# A Nanobody Against a Flavodoxin-like Domain from Helicobacter

A protein surface that mixes charged and nonpolar groups poses a double problem: a binder must cover the hydrocarbon while compensating the polar groups for the water they lose. The site on this Helicobacter flavodoxin-like fold domain-containing protein was such a surface, a helix flanked by loops. The binder was a 118-residue nanobody, numbered here sequentially along its chain.

Target sequence: MSILVVLAHPNLSTQSRVNKALKEALSSTSVEISDLYAQYPNFKIDIAGEQDKLIKAKSLVFQFPMFWYSCPALLKQYFDDVLTYGFVYGSKGKALADKTFALAISLGAREGDFQGKFSLESVLTPFRAISHFIGTKYAAPFLTYDTGNLSDTALQAQARGYQEWVKGLA

Starting nanobody: QVQLVESGGGLVRPGGSLRLSCAASGSISDFELMGWYRQAPGKQRELVARILDSGFIGYADSVKGRFTISRDNAKNAVYLQMNSLKPEDTAVYYCNAFDSDKDRKNYWGQGTQVTVSS

Backbone model:
Amino acid sequence: MSILVVLAHPNLSTQSRVNKALKEALSSTSVEISDLYAQYPNFKIDIAGEQDKLIKAKSLVFQFPMFWYSCPALLKQYFDDVLTYGFVYGSKGKALADKTFALAISLGAREGDFQGKFSLESVLTPFRAISHFIGTKYAAPFLTYDTGNLSDTALQAQARGYQEWVKGLA
Amino acid sequence: QVQLVESGGGLVRPGGSLRLSCAASGSISDFELMGWYRQAPGKQRELVARILDSGFIGYADSVKGRFTISRDNAKNAVYLQMNSLKPEDTAVYYCNAFDSDKDRKNYWGQGTQVTVSS
């Protein structure tokens, strides 16, 4: 009701142990999930319908794996197509103002891999800029590092933490 | 408590027109969003058209250019003018309103049947 998770993973059921577990951790909650690749495998987004989901939520979570220091292609297209003039920018475009904007990102990289040339904060700046431009409040992200090496036990703990983190955004 | 009552549905031939009305028991200026959804048998309910309190309007791609949503604050009503109707527009049409300020609640009407058939 008050929280929307926009989920973007191109092969969730077959190639994502982590994002699948994170999604499943929300199944016992009242959180609404918009699973982009499941709904729009042809990249034809229901723009008006997705805008309605965004309007009706108080908190917005974008859940995705980091692909090439960014997000999967369909999430980029979601931002391009759904966040339109008159809806989220322009003189009357304030539909998402003051909502919470949060990222839930899974990464193959380890946390230490961002101690050198590029901080993770700098890599995520484009998302923070989107949040600012549309008038939302940017929350600290939920991060899952080193996805290829997580034990089942560590993954279950992460999934429980995710459920609690999402509930805390209410 | 807000009540929404739809009217204007019916049977019409392909290419015909209908005008749906949604009367609200409370002031429609209080709702962040008002709109129309439809549900065909065996399918999920889908958005047809919506209008925000800002005046921003959105349409499903399948109805763009054929349907027009409008609001009349004096009559406390929202309308859907449906032109060039096709058999695939056959569905139960529901009025929807959302009040983000009061209780963050969706309000739904009972629905009105639209049938487009030869």

All structures and changes in binding were computed, and none was checked by experiment.

At the start, the nanobody's Arg50 and Tyr37 engaged target Asp52. Its Glu32, Leu33 and Leu52 surrounded target Ile55, and its CDR3 gathered around target Lys56. Each mutant was made from, and compared with, the best design so far.

## 1. Gly58→Tyr

This CDR2 mutant was predicted to bind more weakly and was set aside. Glycine had only grazed target Ala48, whereas tyrosine rested against it. However, binder Arg50 lost its hydrogen bond to the Ala48 backbone, and binder Leu33 and Leu47 lost contact with target Lys56 and Asp52, respectively. The ring may have shifted the nanobody's seating.

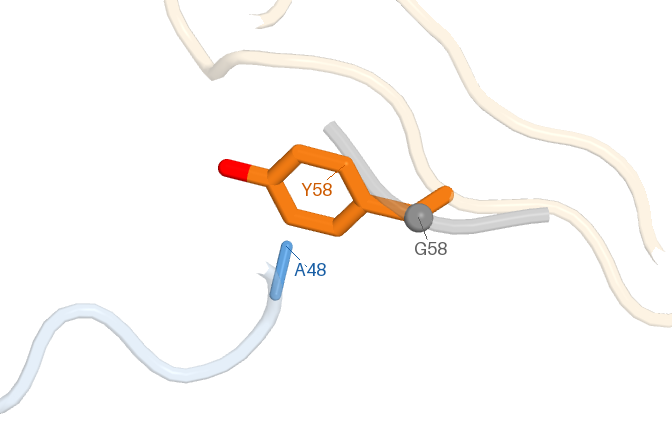
Gly58→Tyr beside target Ala48, with the old side chain gray, the new one orange and target residues blue. Here and below, any dashes link polar atoms that lie close in one sampled model; the discussion ignores those that don't recur across predictions.

## 2. Leu33→Trp/Arg50→Val/Gly58→Asp/Tyr59→Trp

These CDR1 and CDR2 edits were expected to reduce affinity greatly and were discarded. No reliable complex could be modelled. Leu33 had touched target Ile55 and Lys56, while positions 58 and 59 had skimmed target Ala48. Valine could not reproduce the salt bridge from Arg50 to target Asp52, a plausible cost, though no single edit could be blamed.

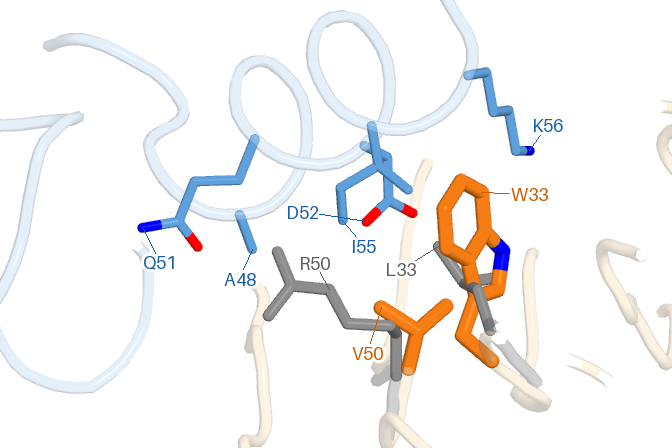
Leu33→Trp/Arg50→Val, laid onto the earlier design's pose, with target Ala48, Gln51, Asp52, Ile55 and Lys56.

## 3. Glu32→Phe

With this CDR1 edit, the nanobody was predicted to bind more tightly, and it became the best design so far. Glutamate had lain against target Ile55, which offered its charge no partner. Phenylalanine kept that contact and reached target Ala95, while binder Phe98 also settled against Ile55. A hydrocarbon ring probably suited this nonpolar patch better than a carboxylate.

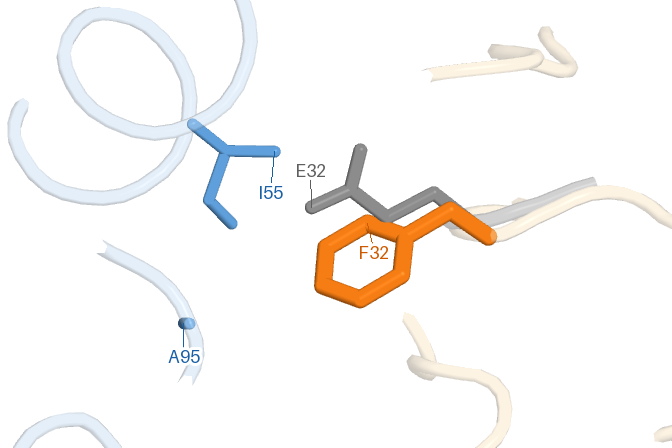
Glu32→Phe with target Ile55 and Ala95.

## 4. Leu33→Thr/Arg50→Gln/Phe56→Trp/Arg104→Thr

Much weaker binding was predicted for this mutant, which spanned all three CDRs and was dropped. Its placement on the target was uncertain. Besides Leu33 and Arg50, it replaced Phe56, which had covered target Gln51, Gly86 and Phe87, and Arg104, which had hydrogen-bonded to the target backbone from Ile55 to Ala57. Their separate contributions remained unknown.

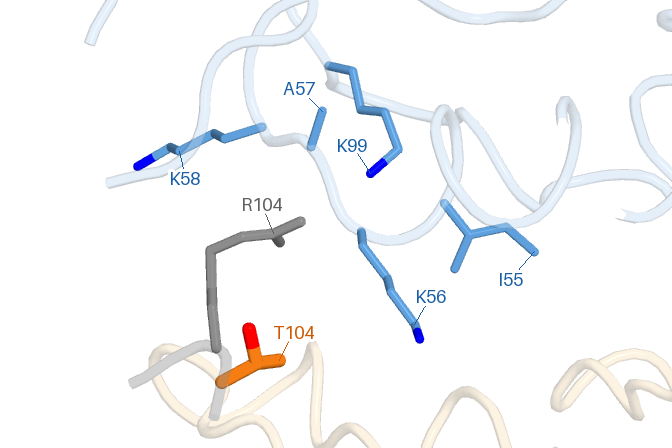
Arg104→Thr, laid onto the earlier design's pose, with target Ile55, Lys56, Ala57, Lys58 and Lys99.

## 5. Ser54→Tyr

This CDR2 edit was expected to enhance affinity and was carried forward alongside Phe32. Serine had scarcely reached target Lys92. Tyrosine lay against that lysine and hydrogen-bonded to the backbone of target Gly86. Its length apparently let it span the gap to the loop, offering both a flat face and a polar tip.

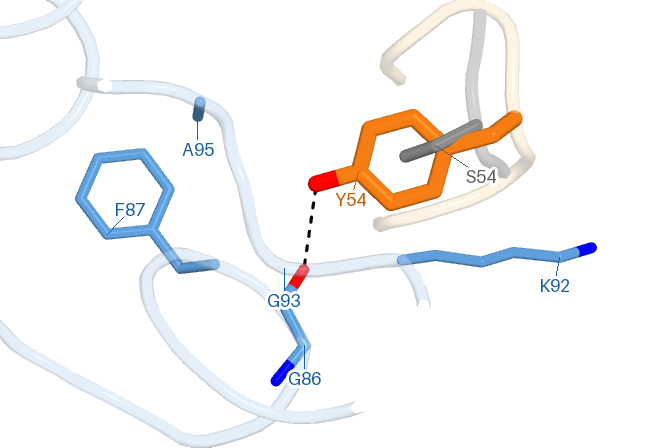
Ser54→Tyr with the target loop residues Gly86, Phe87, Lys92, Gly93 and Ala95.

## 6. Phe32→Leu/Phe56→Asn/Lys102→Asp/Arg104→Tyr

The mutant was predicted to bind far worse and was not kept. Leu32 hardly met target Ile55 and no longer reached Ala95. Asn56 hydrogen-bonded to the target's Gly86 backbone but gave up the ring's packing. In CDR3, Tyr104 lay along target Lys56, Ala57 and Lys58, while position 102 made no lasting contact either way.

Binder Leu33 and Arg50 also lost contacts. Removing the rings at 32 and 56 may have loosened the interface, although neither edit was tested alone.

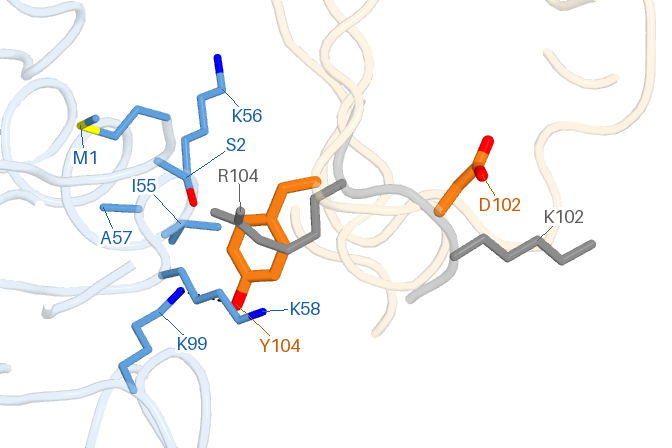
Arg104→Tyr/Lys102→Asp with target residues including Lys56, Ala57, Lys58 and Lys99.

## 7. Asp53→Asn/Phe56→Tyr/Arg104→Phe/Asn106→Asp

The mutant was predicted to bind better, and all four edits entered the best design so far. In CDR2, Tyr56 still covered target Gly86 and Phe87 and now hydrogen-bonded to Gln51 and Thr84. Position 53 had no persistent target contact before or after.

In CDR3, Phe104 gave up a backbone hydrogen bond but lay along target Lys56, Ala57 and Lys58, and removed a positive charge near target Lys99. At 106, aspartate replaced a hydrogen bond to Lys56 with a salt bridge. A less positive CDR3 plausibly suited this lysine-rich edge, but the gain could be credited only to the set.

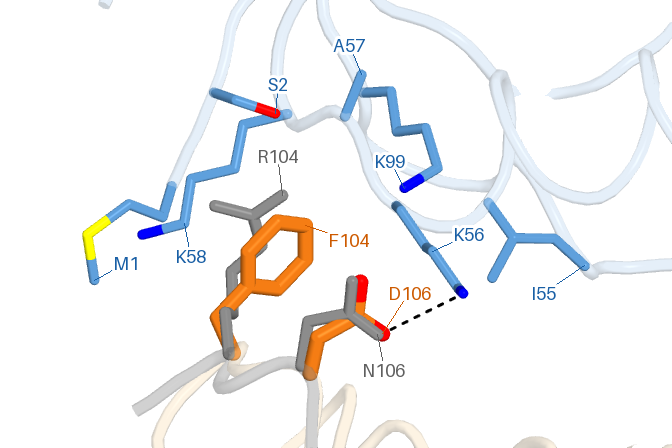
Arg104→Phe/Asn106→Asp with target residues including Lys56, Ala57, Lys58 and Lys99.

## 8. Phe98→Leu

A large drop in affinity was expected from this CDR3 edit, so Phe98 stayed. The ring had touched both target Ile55 and Lys56. Leucine reached only the lysine, and binder Phe104 lost its own contact with that residue. Hydrophobicity alone seemed insufficient without the ring's breadth.

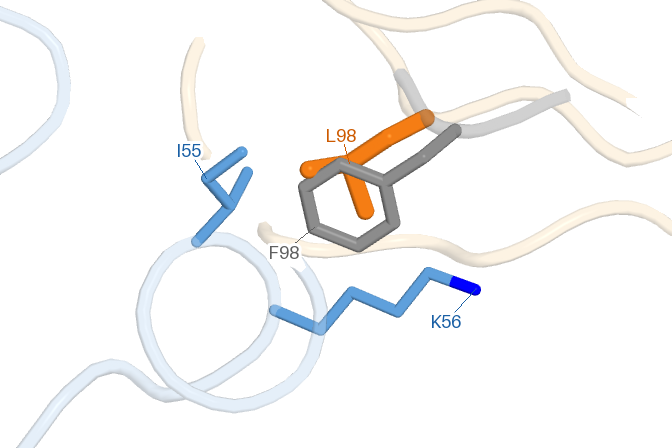
Phe98→Leu with target Ile55 and Lys56.

## 9. Gly58→Arg

Arginine at this CDR2 position was predicted to make binding much weaker and was rejected. It met target Ile47 and Ala48, where glycine had made only glancing contact with Ala48, but it formed no salt bridge. As with tyrosine, binder Arg50 lost its hydrogen bond to the Ala48 backbone, suggesting that the added side chain disturbed its neighbor.

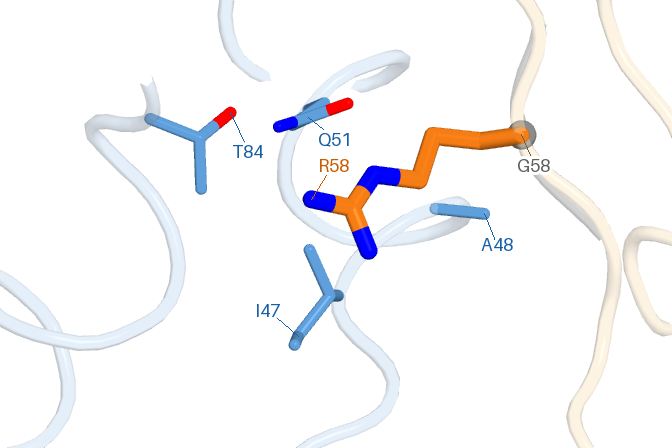
Gly58→Arg with target Ile47, Ala48, Gln51 and Thr84.

## 10. Gly58→Val

The valine mutant was predicted to bind far more weakly, and glycine was retained. Valine pressed against target Ala48, but the framework's Leu47 came away from target Gly49 and Asp52. Since small valine fared worse than tyrosine, bulk alone could not explain the series. The position may have needed glycine's backbone freedom as well as the close approach it allowed.

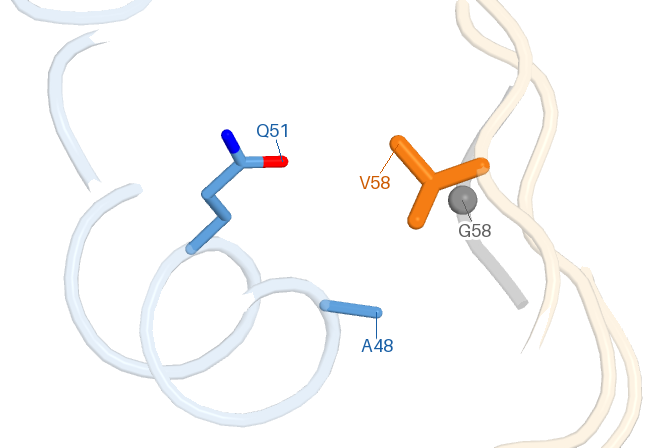
Gly58→Val with target Ala48 and Gln51.

## 11. Arg50→Gln

On its own, this CDR2 edit was expected to reduce affinity sharply, and it was not adopted. Arginine had formed a salt bridge with target Asp52 and hydrogen bonds to Gln51 and the Ala48 backbone. The shorter, neutral glutamine only brushed these residues and Ile55. Binder Tyr56 gained packing against Gln51, but Leu33 and Leu47 lost contacts. Arginine's charge and reach together appeared to anchor the nanobody on the helix.

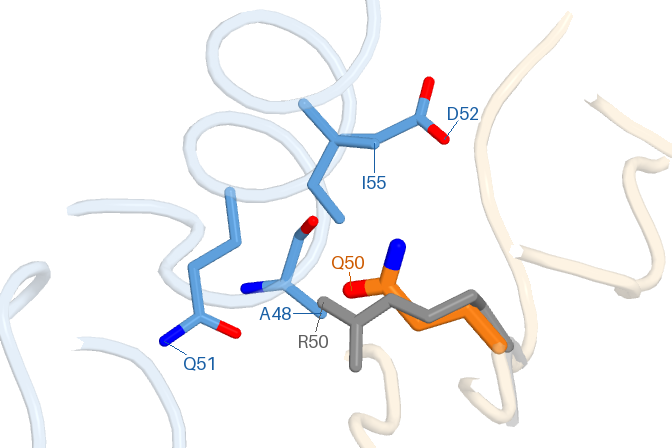
Arg50→Gln with target Ala48, Gln51, Asp52 and Ile55.

## 12. Asn96→Ile

This CDR3 mutant was predicted to bind worse, leaving the best design so far unchanged. Asparagine had hydrogen-bonded to target Lys56, which the nonpolar isoleucine scarcely contacted. Binder Tyr56 gained packing against target Gln51, while Leu33 lost target Lys56 and Leu47 lost target Gly49. A compact polar group probably fitted better beside the lysine.

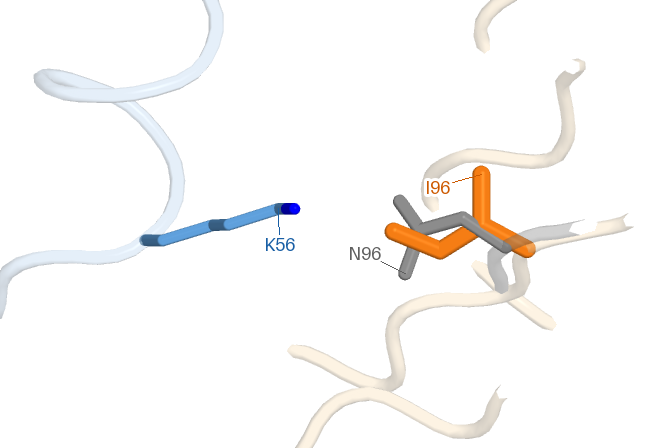
Asn96→Ile with target Lys56.

## 13. Leu52→Lys

Far weaker binding was predicted for this CDR2 mutant, and it was discarded. Leucine had rested against target Ile55; with lysine, no dependable binding arrangement emerged. The likely difficulty was placing a charge against a nonpolar patch, though there were no new contacts to confirm this.

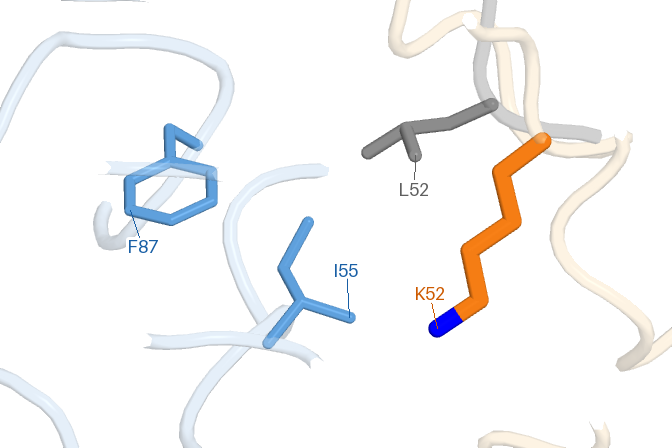
Leu52→Lys with target Ile55 and Phe87.

## 14. Asn96→Tyr

Tyrosine at this CDR3 position was expected to reduce affinity and was not retained. It preserved a hydrogen bond to target Lys56, yet the framework's Tyr37 lost its bond to target Asp52. Binder Leu33 and Leu47 lost the same contacts as with isoleucine. Hydrogen bonding was evidently not enough, and asparagine's small size probably mattered too.

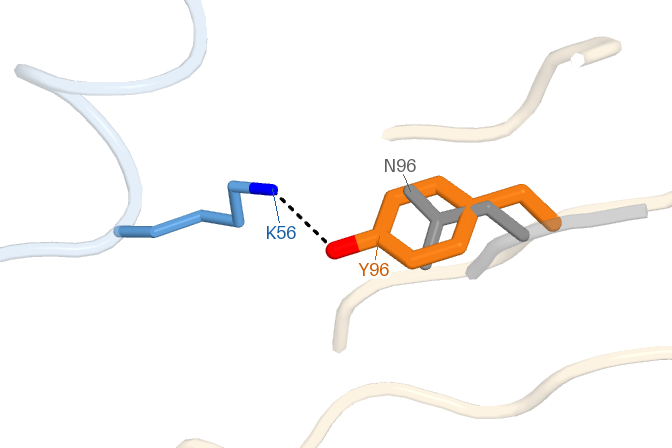
Asn96→Tyr with target Lys56.

## 15. Tyr54→Gly

The nanobody was predicted to bind much worse with this CDR2 edit, so Tyr54 remained. Glycine lost the hydrogen bond to the target's Gly86 backbone and nearly all contact with Lys92. New packing between binder Tyr56 and target Gln51 did not compensate. Like the earlier comparison with serine, this suggested that the loop was best reached by a long side chain.

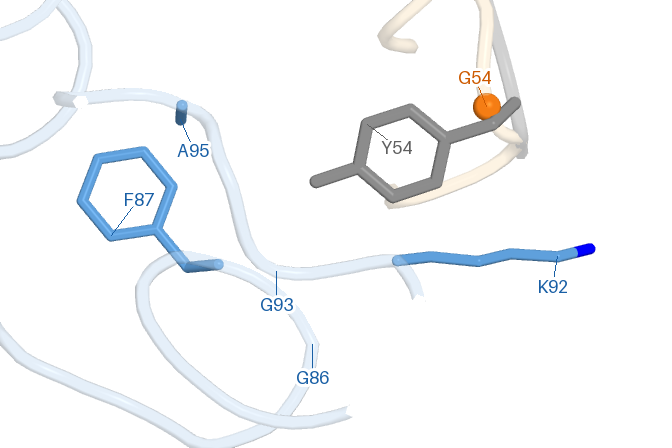
Tyr54→Gly with target Gly86, Phe87, Lys92, Gly93 and Ala95.

## What the predictions favored

The best design overall was mutant 7, carrying Glu32→Phe/Asp53→Asn/Ser54→Tyr/Phe56→Tyr/Arg104→Phe/Asn106→Asp. It was predicted to bind far more tightly than the starting nanobody, and its interface was modelled with confidence.

Final nanobody: QVQLVESGGGLVRPGGSLRLSCAASGSISDFFLMGWYRQAPGKQRELVARILNYGYIGYADSVKGRFTISRDNAKNAVYLQMNSLKPEDTAVYYCNAFDSDKDFKDYWGQGTQVTVSS

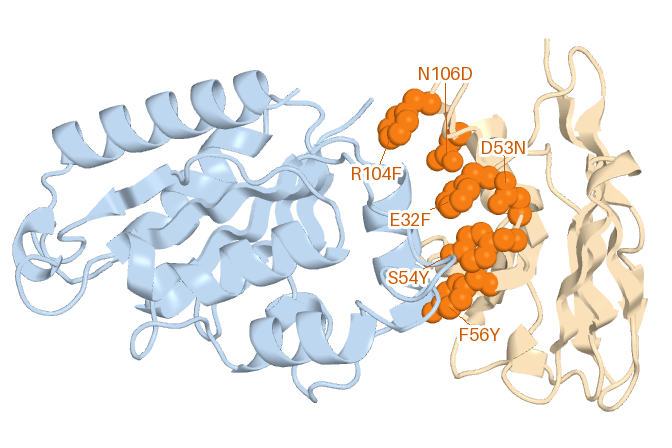
The final complex, with the target pale blue, the nanobody pale orange and the side chains that differ from the start shown as orange spheres.

The predictions favored a long, positive side chain facing target Asp52, supplied by binder Arg50 and supported by Tyr37 and Leu47. Around target Ile55 they favored a nonpolar enclosure, with rings at binder positions 32 and 98 and leucines at 33 and 52. Toward the target loop bearing Gly86 and Lys92, tyrosines at binder positions 54 and 56 combined packing with hydrogen bonds. Target Lys56 was met by the small, polar Asn96, the acidic Asp106 and the ring of Phe104. Support for Tyr56, Phe104 and Asp106 came only from their joint introduction.

The predictions disfavored charge beside target Ile55, trimming the rings at binder positions 54 and 98, neutralizing Arg50, and larger residues in place of Asn96. They also disfavored every side chain tried in place of binder Gly58, where new contact with the target came at the expense of established contacts nearby.